The target is a DRBM domain-containing protein from an unclassified Peniophora, and the sequence shown may be a single domain of it. Its binding site spans helices, strands and neighboring loops.

Target sequence: MSEQVPKFSDSIDYIVRLHNYLSRIKQVDKFEWVCSVSGAANNHIHTAQAKLNGEVIAIGTGSARNVAKRLAAYDALSKLEPGQLV

Starting design, a 91-residue minibinder: SSETEEMIIRASATMLIRMAAAAGEKEIKKVLKKLSKNKLKKLIKYFKRRIKMLNQMAKQSKSKKEKRDLKQTARIVRMALKFLEKYLKSQ

Predicted starting complex, target first:
């Protein structure tokens, strides 16, 4: 419970930043996105799971796949690089 | 562990957001009745943080499509939050 209000830099692409981090620690080949869609036909909710070496390390949801992935990437980075997402 | 508890909260939040998008207040109430007051408070805090993050992302986005998707996501999370808050007030 360290962050009360999320703070973003307008220059941050969290999906790219997560990929760059995984590349630095040589784990990109062990990482995958597992995405799904649910909800009514005209009101879909996307879920994106960030999986590293078979384990889910973050989950995001959103009205679009990239929103779900961005949220999951942010959560994954906050755990993997704490303090870097000021 | 605190890591396991955090993932349980995130899974519960995911389910409630999906229900808010697909189902009405009556179905969400059935799930809320099964949750402890402590878990409900944690979910409210999580949803409030998520809404602030989504609004900030939308303000910073340079893509019209991404901004629209972020705002729509925030609306759905706010619907789930409103159901939680209304339920707690009625208790």
């Amino acid at each position: 419970m360290s962050e009360q209000v999320p703070k973003f830099s307008d220059s941050i692409d969290y999906i790219v930043r997560l990929h760059n981090y995984l590349s630095r620690i040589k784990q990109v080949d062990k990482f995958e996105w597992v995405c799904s869609v649910s909800g009514a036909a005209n009101n879909h909710i996307h879920t994106a799971q960030a999986k590293l070496n078979g384990e889910v390390i973050a989950i995001g949801t959103g009205s679009a796949r990239n929103v779900a992935k961005r949220l999951a990437a942010y959560d994954a980075l906050s755990k993997l690089e704490p303090g870097q997402l000021v | 562990s605190s890591e396991t508890e955090e993932m349980i909260i995130r899974a519960s939040a995911t389910m409630l957001i999906r229900m808010a998008a697909a189902a009405g207040e009556k179905e969400i109430k059935k799930v809320l009745k099964k949750l402890s007051k402590n878990k409900l408070k944690k979910l409210i805090k999580y949803f409030k943080r998520r809404i602030k993050m989504l609004n900030q992302m939308a303000k910073q986005s340079k893509s019209k499509k991404e901004k629209r998707d972020l705002k729509q996501t925030a609306r759905i999370v706010r619907m789930a939050l409103k159901f939680l808050e209304k339920y707690l007030k009625s208790q």

The target's helices present V67, L71 and Y74 alongside the charged R70 and D75. Its strands supply I45, I59 and T61, and its loops add N43 and S63. Binder helix 1 lies mainly along the strands, helix 3 covers target L71, and helix 4 runs past target S63 and V67.

All structures and outcomes here are computed predictions, with no binding measured. Each trial makes one or more replacements in the working design, the best so far, and is compared with it.

Trial 1. What does S2N do at the start of binder helix 1?

Result: Predicted binding is about the same, and S2 stays. Neither serine nor asparagine makes a lasting contact with the target, so this polar exchange probably has little to act on.

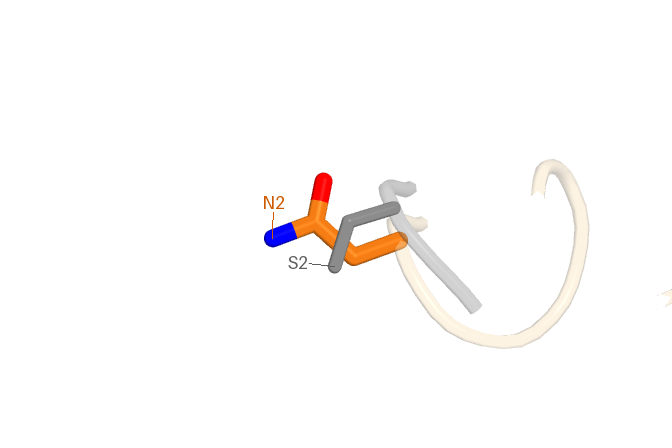
S2N, with no target residue near enough to draw; close-ups show old side chains in gray, new ones in orange and target residues in blue. Each close-up shows one of several predicted models, with close polar atoms joined by dashes; the text goes by what most predictions agree on, which may be fewer bonds.

Trial 2. How does M53I in helix 3 affect binding?

Result: It is predicted to strengthen binding and enters the working design. Methionine touched target F8, L71 and Y74, whereas isoleucine sits against Y14 and Y74. The binder shifts, its M57 reaching target Y14 and its R50 hydrogen bonding to the backbone of target I59. The shorter, branched side chain may let the helix settle more favorably.

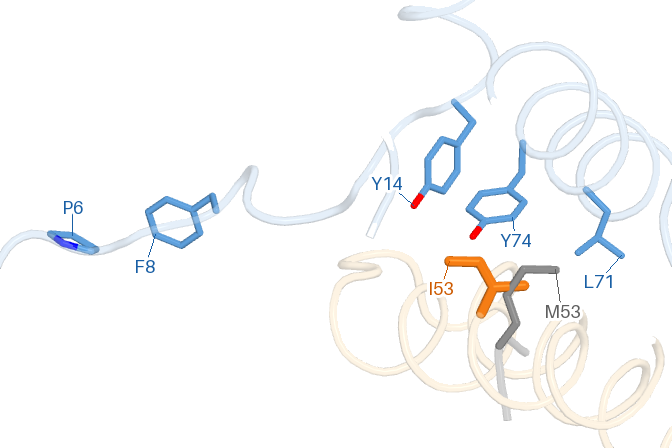
M53I among target F8, Y14, L71 and Y74.

Trial 3. What happens when Q60L in helix 3 accompanies E66I in helix 4?

Result: This variant is expected to be a much weaker binder and is dropped. Leucine meets target I12 just as glutamine did, but isoleucine gives up glutamate's salt bridge to target R70 without finding another partner. The lost charge pair is a plausible cause, though neither replacement is tested alone.

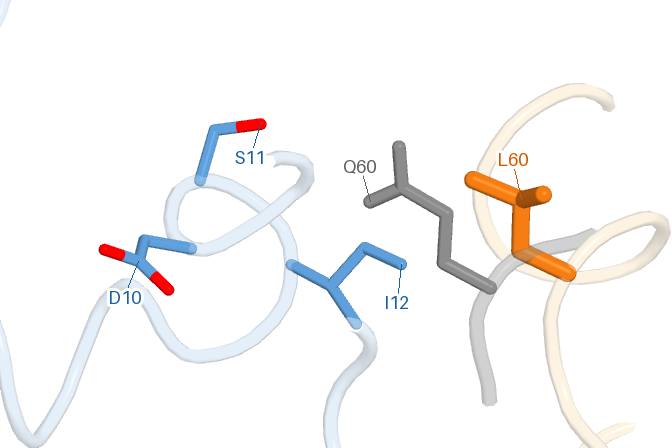
Q60L beside target D10, S11 and I12.

Trial 4. What comes of R18I in helix 1 with Q72K in helix 4?

Result: The pair is predicted to strengthen binding, and both are carried forward. Isoleucine keeps arginine's contact with target I45, a suitably nonpolar partner, while losing a hydrogen bond to target T47. Lysine still rests on target S63 and adds a hydrogen bond to N43 in the target's loop. Either change could contribute.

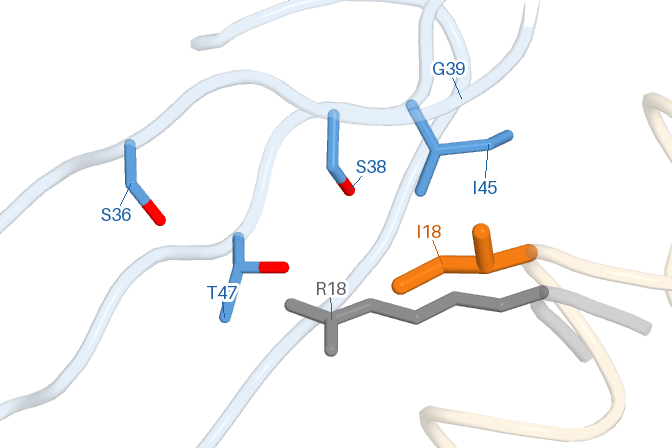
R18I near target S38, I45 and T47.

Trial 5. How does helix 4 respond to E66D and T73S?

Result: Weaker binding is predicted, so neither is kept. Aspartate preserves the salt bridge to target R70, and serine the hydrogen bonds to target S63. Without threonine's methyl group, however, binder position 73 no longer presses against target G62 and V67, and binder M57 also leaves target Y14 and L71. Looser packing may explain the decline.

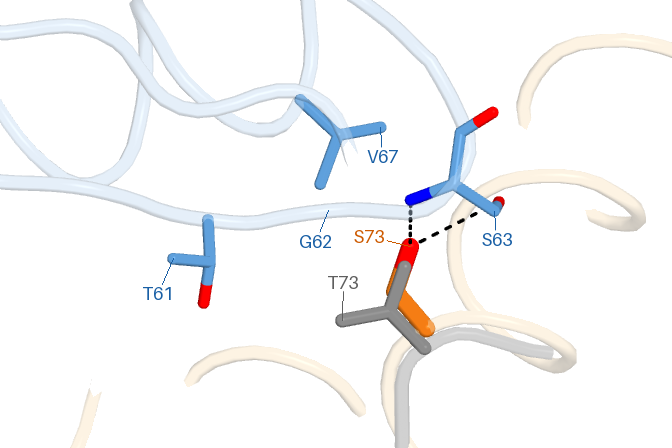
T73S with target T61, G62, S63 and V67.

Trial 6. What follows from S61R in a binder loop and L70Y in helix 4?

Result: The variant is expected to bind about equally well and is not adopted. Arginine replaces a glancing contact with target I12 with a positive charge near target R70. Tyrosine retains leucine's contact with target V67 and hydrogen bonds to target R70, which loses its salt bridge to binder E66. Gains and losses may cancel.

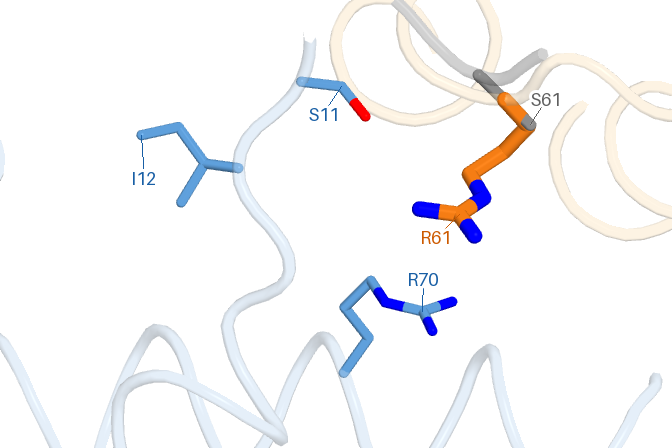
S61R near target S11, I12 and R70.

Trial 7. What is the effect of D69L and L70V in helix 4?

Result: Together they are predicted to weaken binding and are discarded. Leucine at 69 touches target S63 and A64, but the backbone hydrogen bond to S63 is gone. Valine at 70 scarcely reaches target V67, which also loses binder T73. The helix appears less well seated, despite new contacts elsewhere.

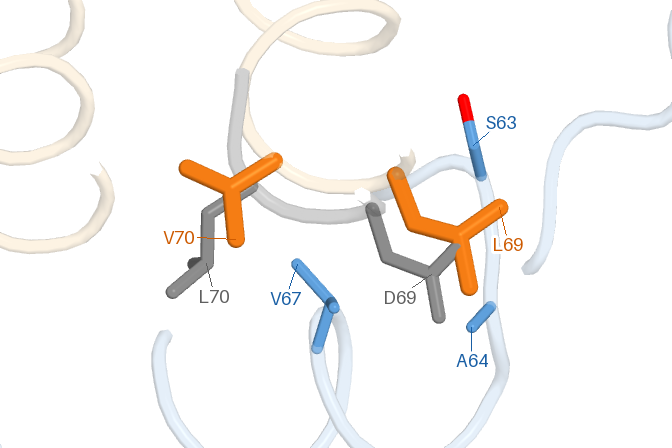
D69L and L70V with target S63, A64 and V67.

Trial 8. How does the design fare with Y46H in helix 3?

Result: It is expected to be a weaker binder, so Y46 remains. Tyrosine only grazes target I59 and D75, and histidine has no consistent partner. Binder R50 loses its hydrogen bond to the target I59 backbone, while binder R49 gains a salt bridge to target D75. These contacts do not clearly explain the outcome.

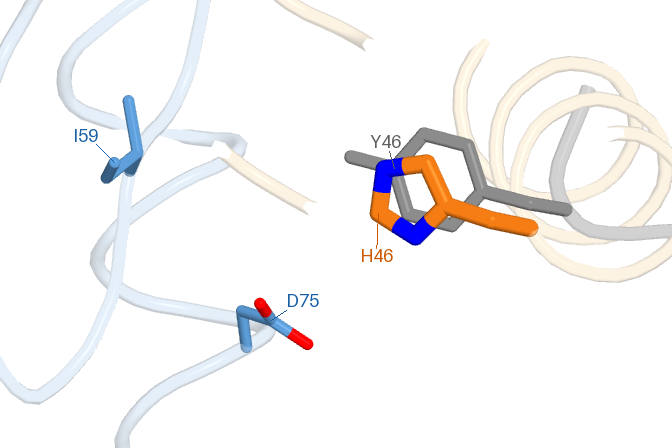
Y46H beside target I59 and D75.

Trial 9. What does K72I do in helix 4?

Result: The replacement is predicted to weaken binding, and lysine is retained. Isoleucine still lies against target S63, but its side chain cannot hydrogen bond to target N43. With no other contact changing, that bond is the likely reason lysine does better.

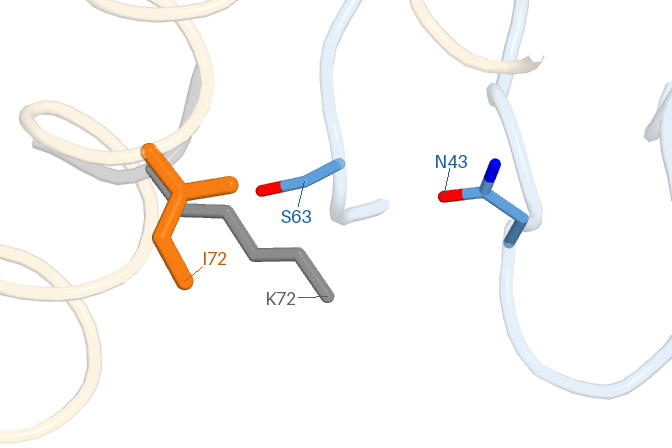
K72I with target N43 and S63.

Trial 10. What happens with I17V in helix 1 and R50T in helix 3?

Result: This variant is expected to be a stronger binder and becomes the working design. Binder position 17 trades target T61 for the nonpolar I45. Threonine keeps arginine's contact with target L71 but gives up the D75 salt bridge and the hydrogen bond to the I59 backbone. Meanwhile, binder R10 reaches target I59 and binder Q60 meets target I12. The smaller side chains may allow a better fit, though their shares cannot be separated.

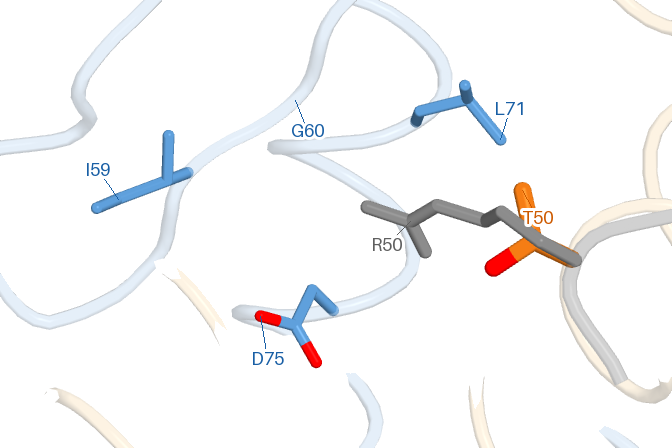
R50T among target I59, G60, L71 and D75.

Trial 11. How do T14A in helix 1 and R49M in helix 3 affect binding?

Result: Little change is predicted, and the working design stands. Alanine only brushes target T61, where threonine sat firmly. Methionine loosens arginine's contact with target Y74 and loses its salt bridge to target D75. These interactions appear dispensable here.

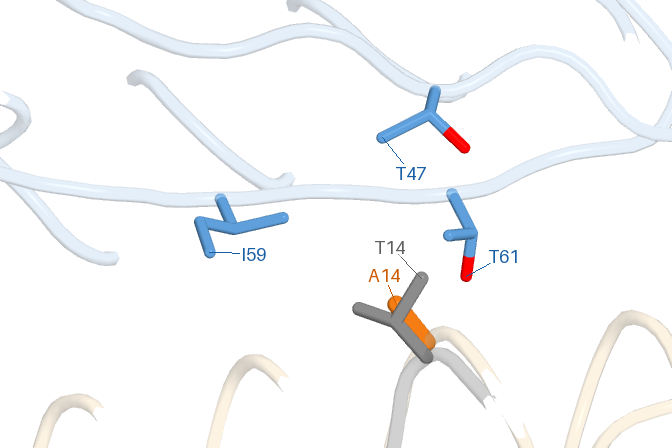
T14A near target T47, I59 and T61.

Trial 12. What comes of A11Q in helix 1?

Result: Expected binding is similar, so A11 stays. Glutamine, like alanine, merely skims target I59, suggesting that the extra length finds little to engage.

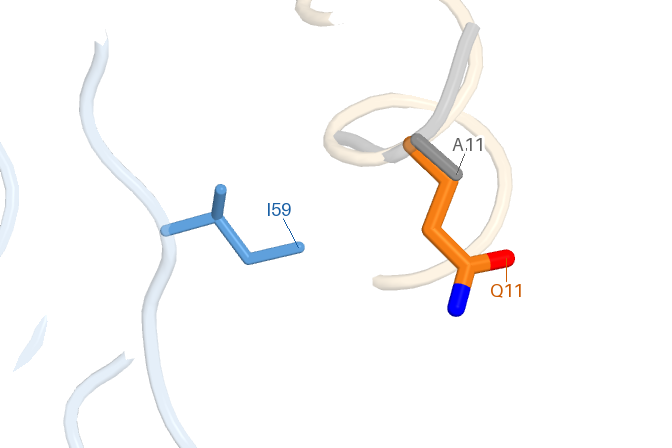
A11Q beside target I59.

Trial 13. What does S2N in helix 1 do in the present working design?

Result: Again, predicted binding hardly moves, and serine remains. Binder I18 picks up a contact with target S38, but position 2 has no regular partner with either side chain.

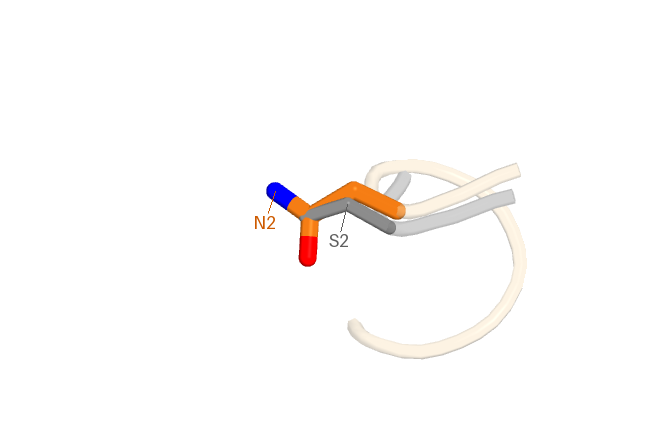
S2N, with no target residue close enough to show.

Trial 14. What follows from I18L in helix 1 and K72F in helix 4?

Result: The pair is predicted to weaken binding greatly and is rejected. Leucine maintains contact with target I45, although binder V17 loses it. Phenylalanine rests on target S63 but lacks lysine's hydrogen bond to target N43. That loss echoes K72I, and disturbed packing from either replacement may add to the cost.

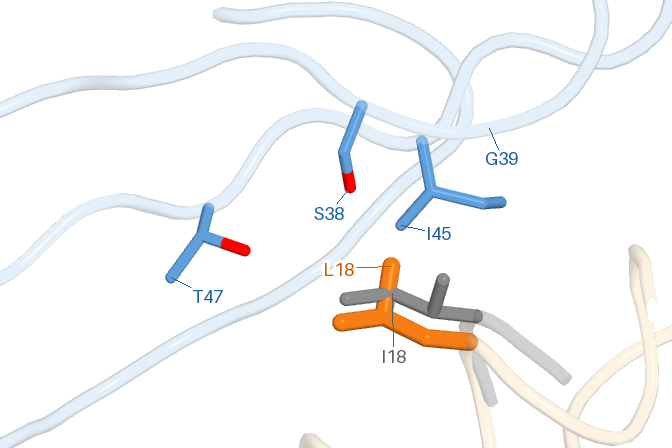
I18L among target S38, G39, I45 and T47.

Trial 15. How does the design fare with R10V in helix 1?

Result: A much weaker binder is expected, so R10 is kept. Valine still touches target I59 but loses both the packing and the salt bridge with target D75, and binder V17 parts from target I45. Arginine's combination of reach and positive charge probably helps anchor this helix.

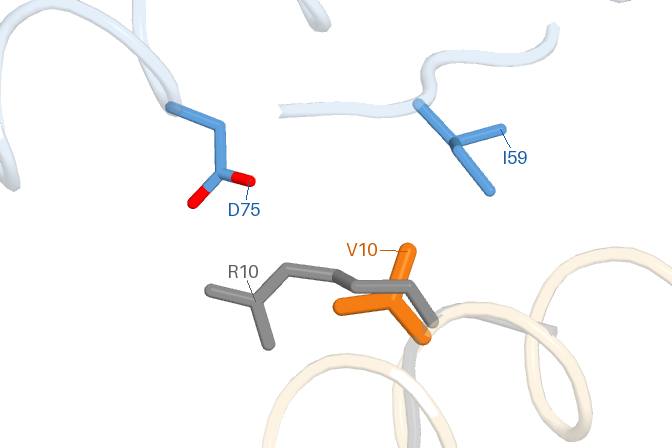
R10V with target I59 and D75.

Trial 16. What does R49M in helix 3 do alone?

Result: It is predicted to leave binding about level and is not carried forward. Methionine abandons arginine's contact with target Y74 and its salt bridge to target D75. Binder R10 still pairs with that aspartate, which may make a second partner unnecessary.

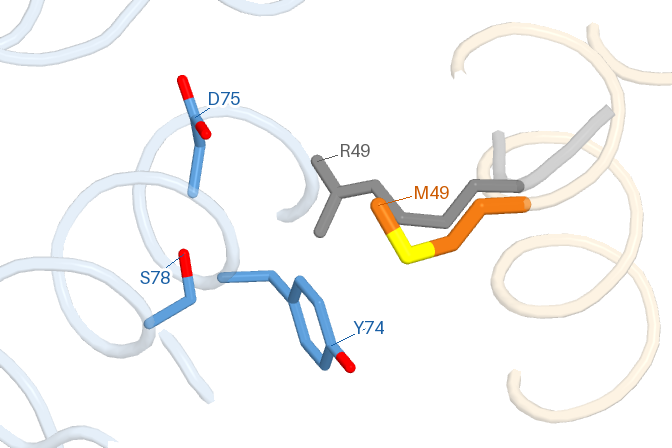
R49M near target Y74, D75 and S78.

Trial 17. What is the effect of M7I and I8K in helix 1?

Result: Comparable binding is expected, and neither is adopted. Binder position 7 moves from target I59 to V56 and I57, apparently an even exchange of nonpolar contacts. Position 8 has no lasting hold on the target before or after.

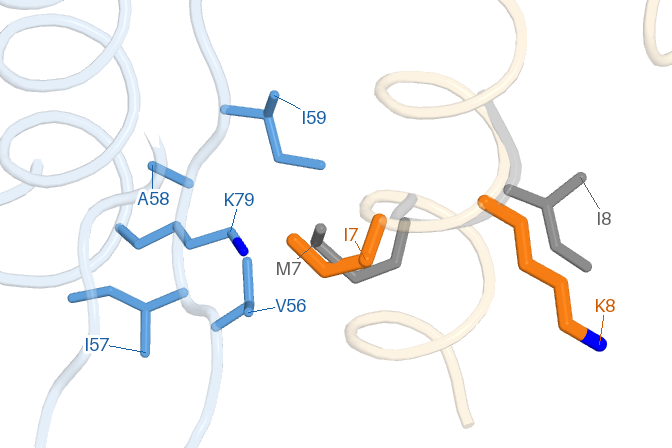
M7I and I8K with target V56, I57, I59 and K79.

Trial 18. How does helix 4 respond to E66R and T73V?

Result: These replacements are predicted to weaken binding and are set aside. Arginine forms a salt bridge with target D10 but puts a like charge beside target R70, glutamate's former partner. Valine, lacking threonine's hydroxyl, loses the hydrogen bonds to target S63 and also leaves target V67. The binder shifts, and either replacement could be responsible.

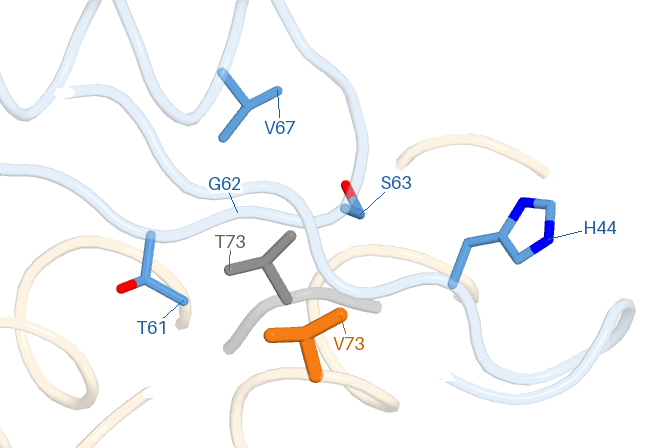
T73V among target T61, G62, S63 and V67.

Trial 19. What happens with K45R in helix 3?

Result: Predicted binding is essentially unchanged, and K45 stays. Both side chains are positive, and neither engages the target consistently.

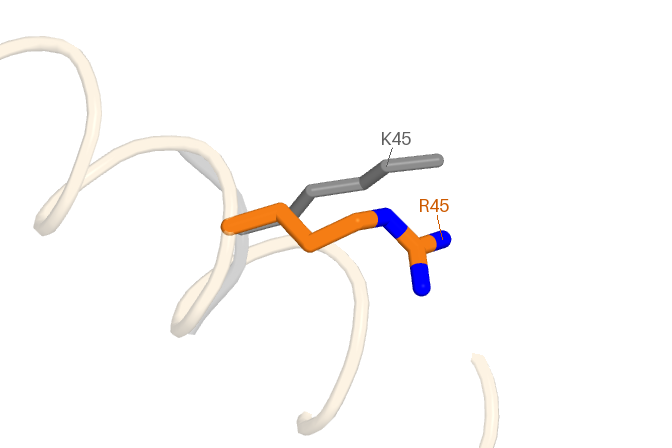
K45R, with no target residue within drawing range.

The best design overall comes from trial 10 and carries I17V, R18I, R50T, M53I and Q72K. It is expected to be a much stronger binder than the starting design, and its interface is predicted with confidence.

Final sequence: SSETEEMIIRASATMLVIMAAAAGEKEIKKVLKKLSKNKLKKLIKYFKRTIKILNQMAKQSKSKKEKRDLKKTARIVRMALKFLEKYLKSQ

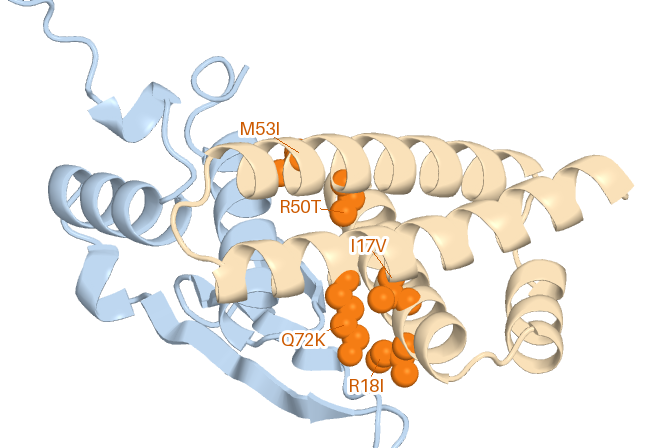
The final complex, with the target pale blue, the binder pale orange and side chains that differ from the start as orange spheres.

Against this target, the predictions favor long, positive side chains at two binder positions: arginine at 10 to pair with target D75, and lysine at 72 to hydrogen bond with target N43. They also favor compact, branched side chains, most clearly isoleucine at 53 against target Y74. Binder V17 and I18 on target I45, and binder T50 on target L71, fit that pattern, though each arrives in a paired trial.

In helix 4, paired trials support keeping E66 opposite target R70, D69 beside target S63, and L70 on target V67. Threonine suits binder position 73, apparently because it offers both a hydroxyl for target S63 and a methyl group for packing.

The predictions argue against the nonpolar replacements tried at binder positions 10 and 72, against histidine at 46 and, less certainly, against trimming the side chains that cover target V67. Binder positions 2, 7, 8, 11, 14, 45 and 49 tolerate the replacements tried, with no predicted gain.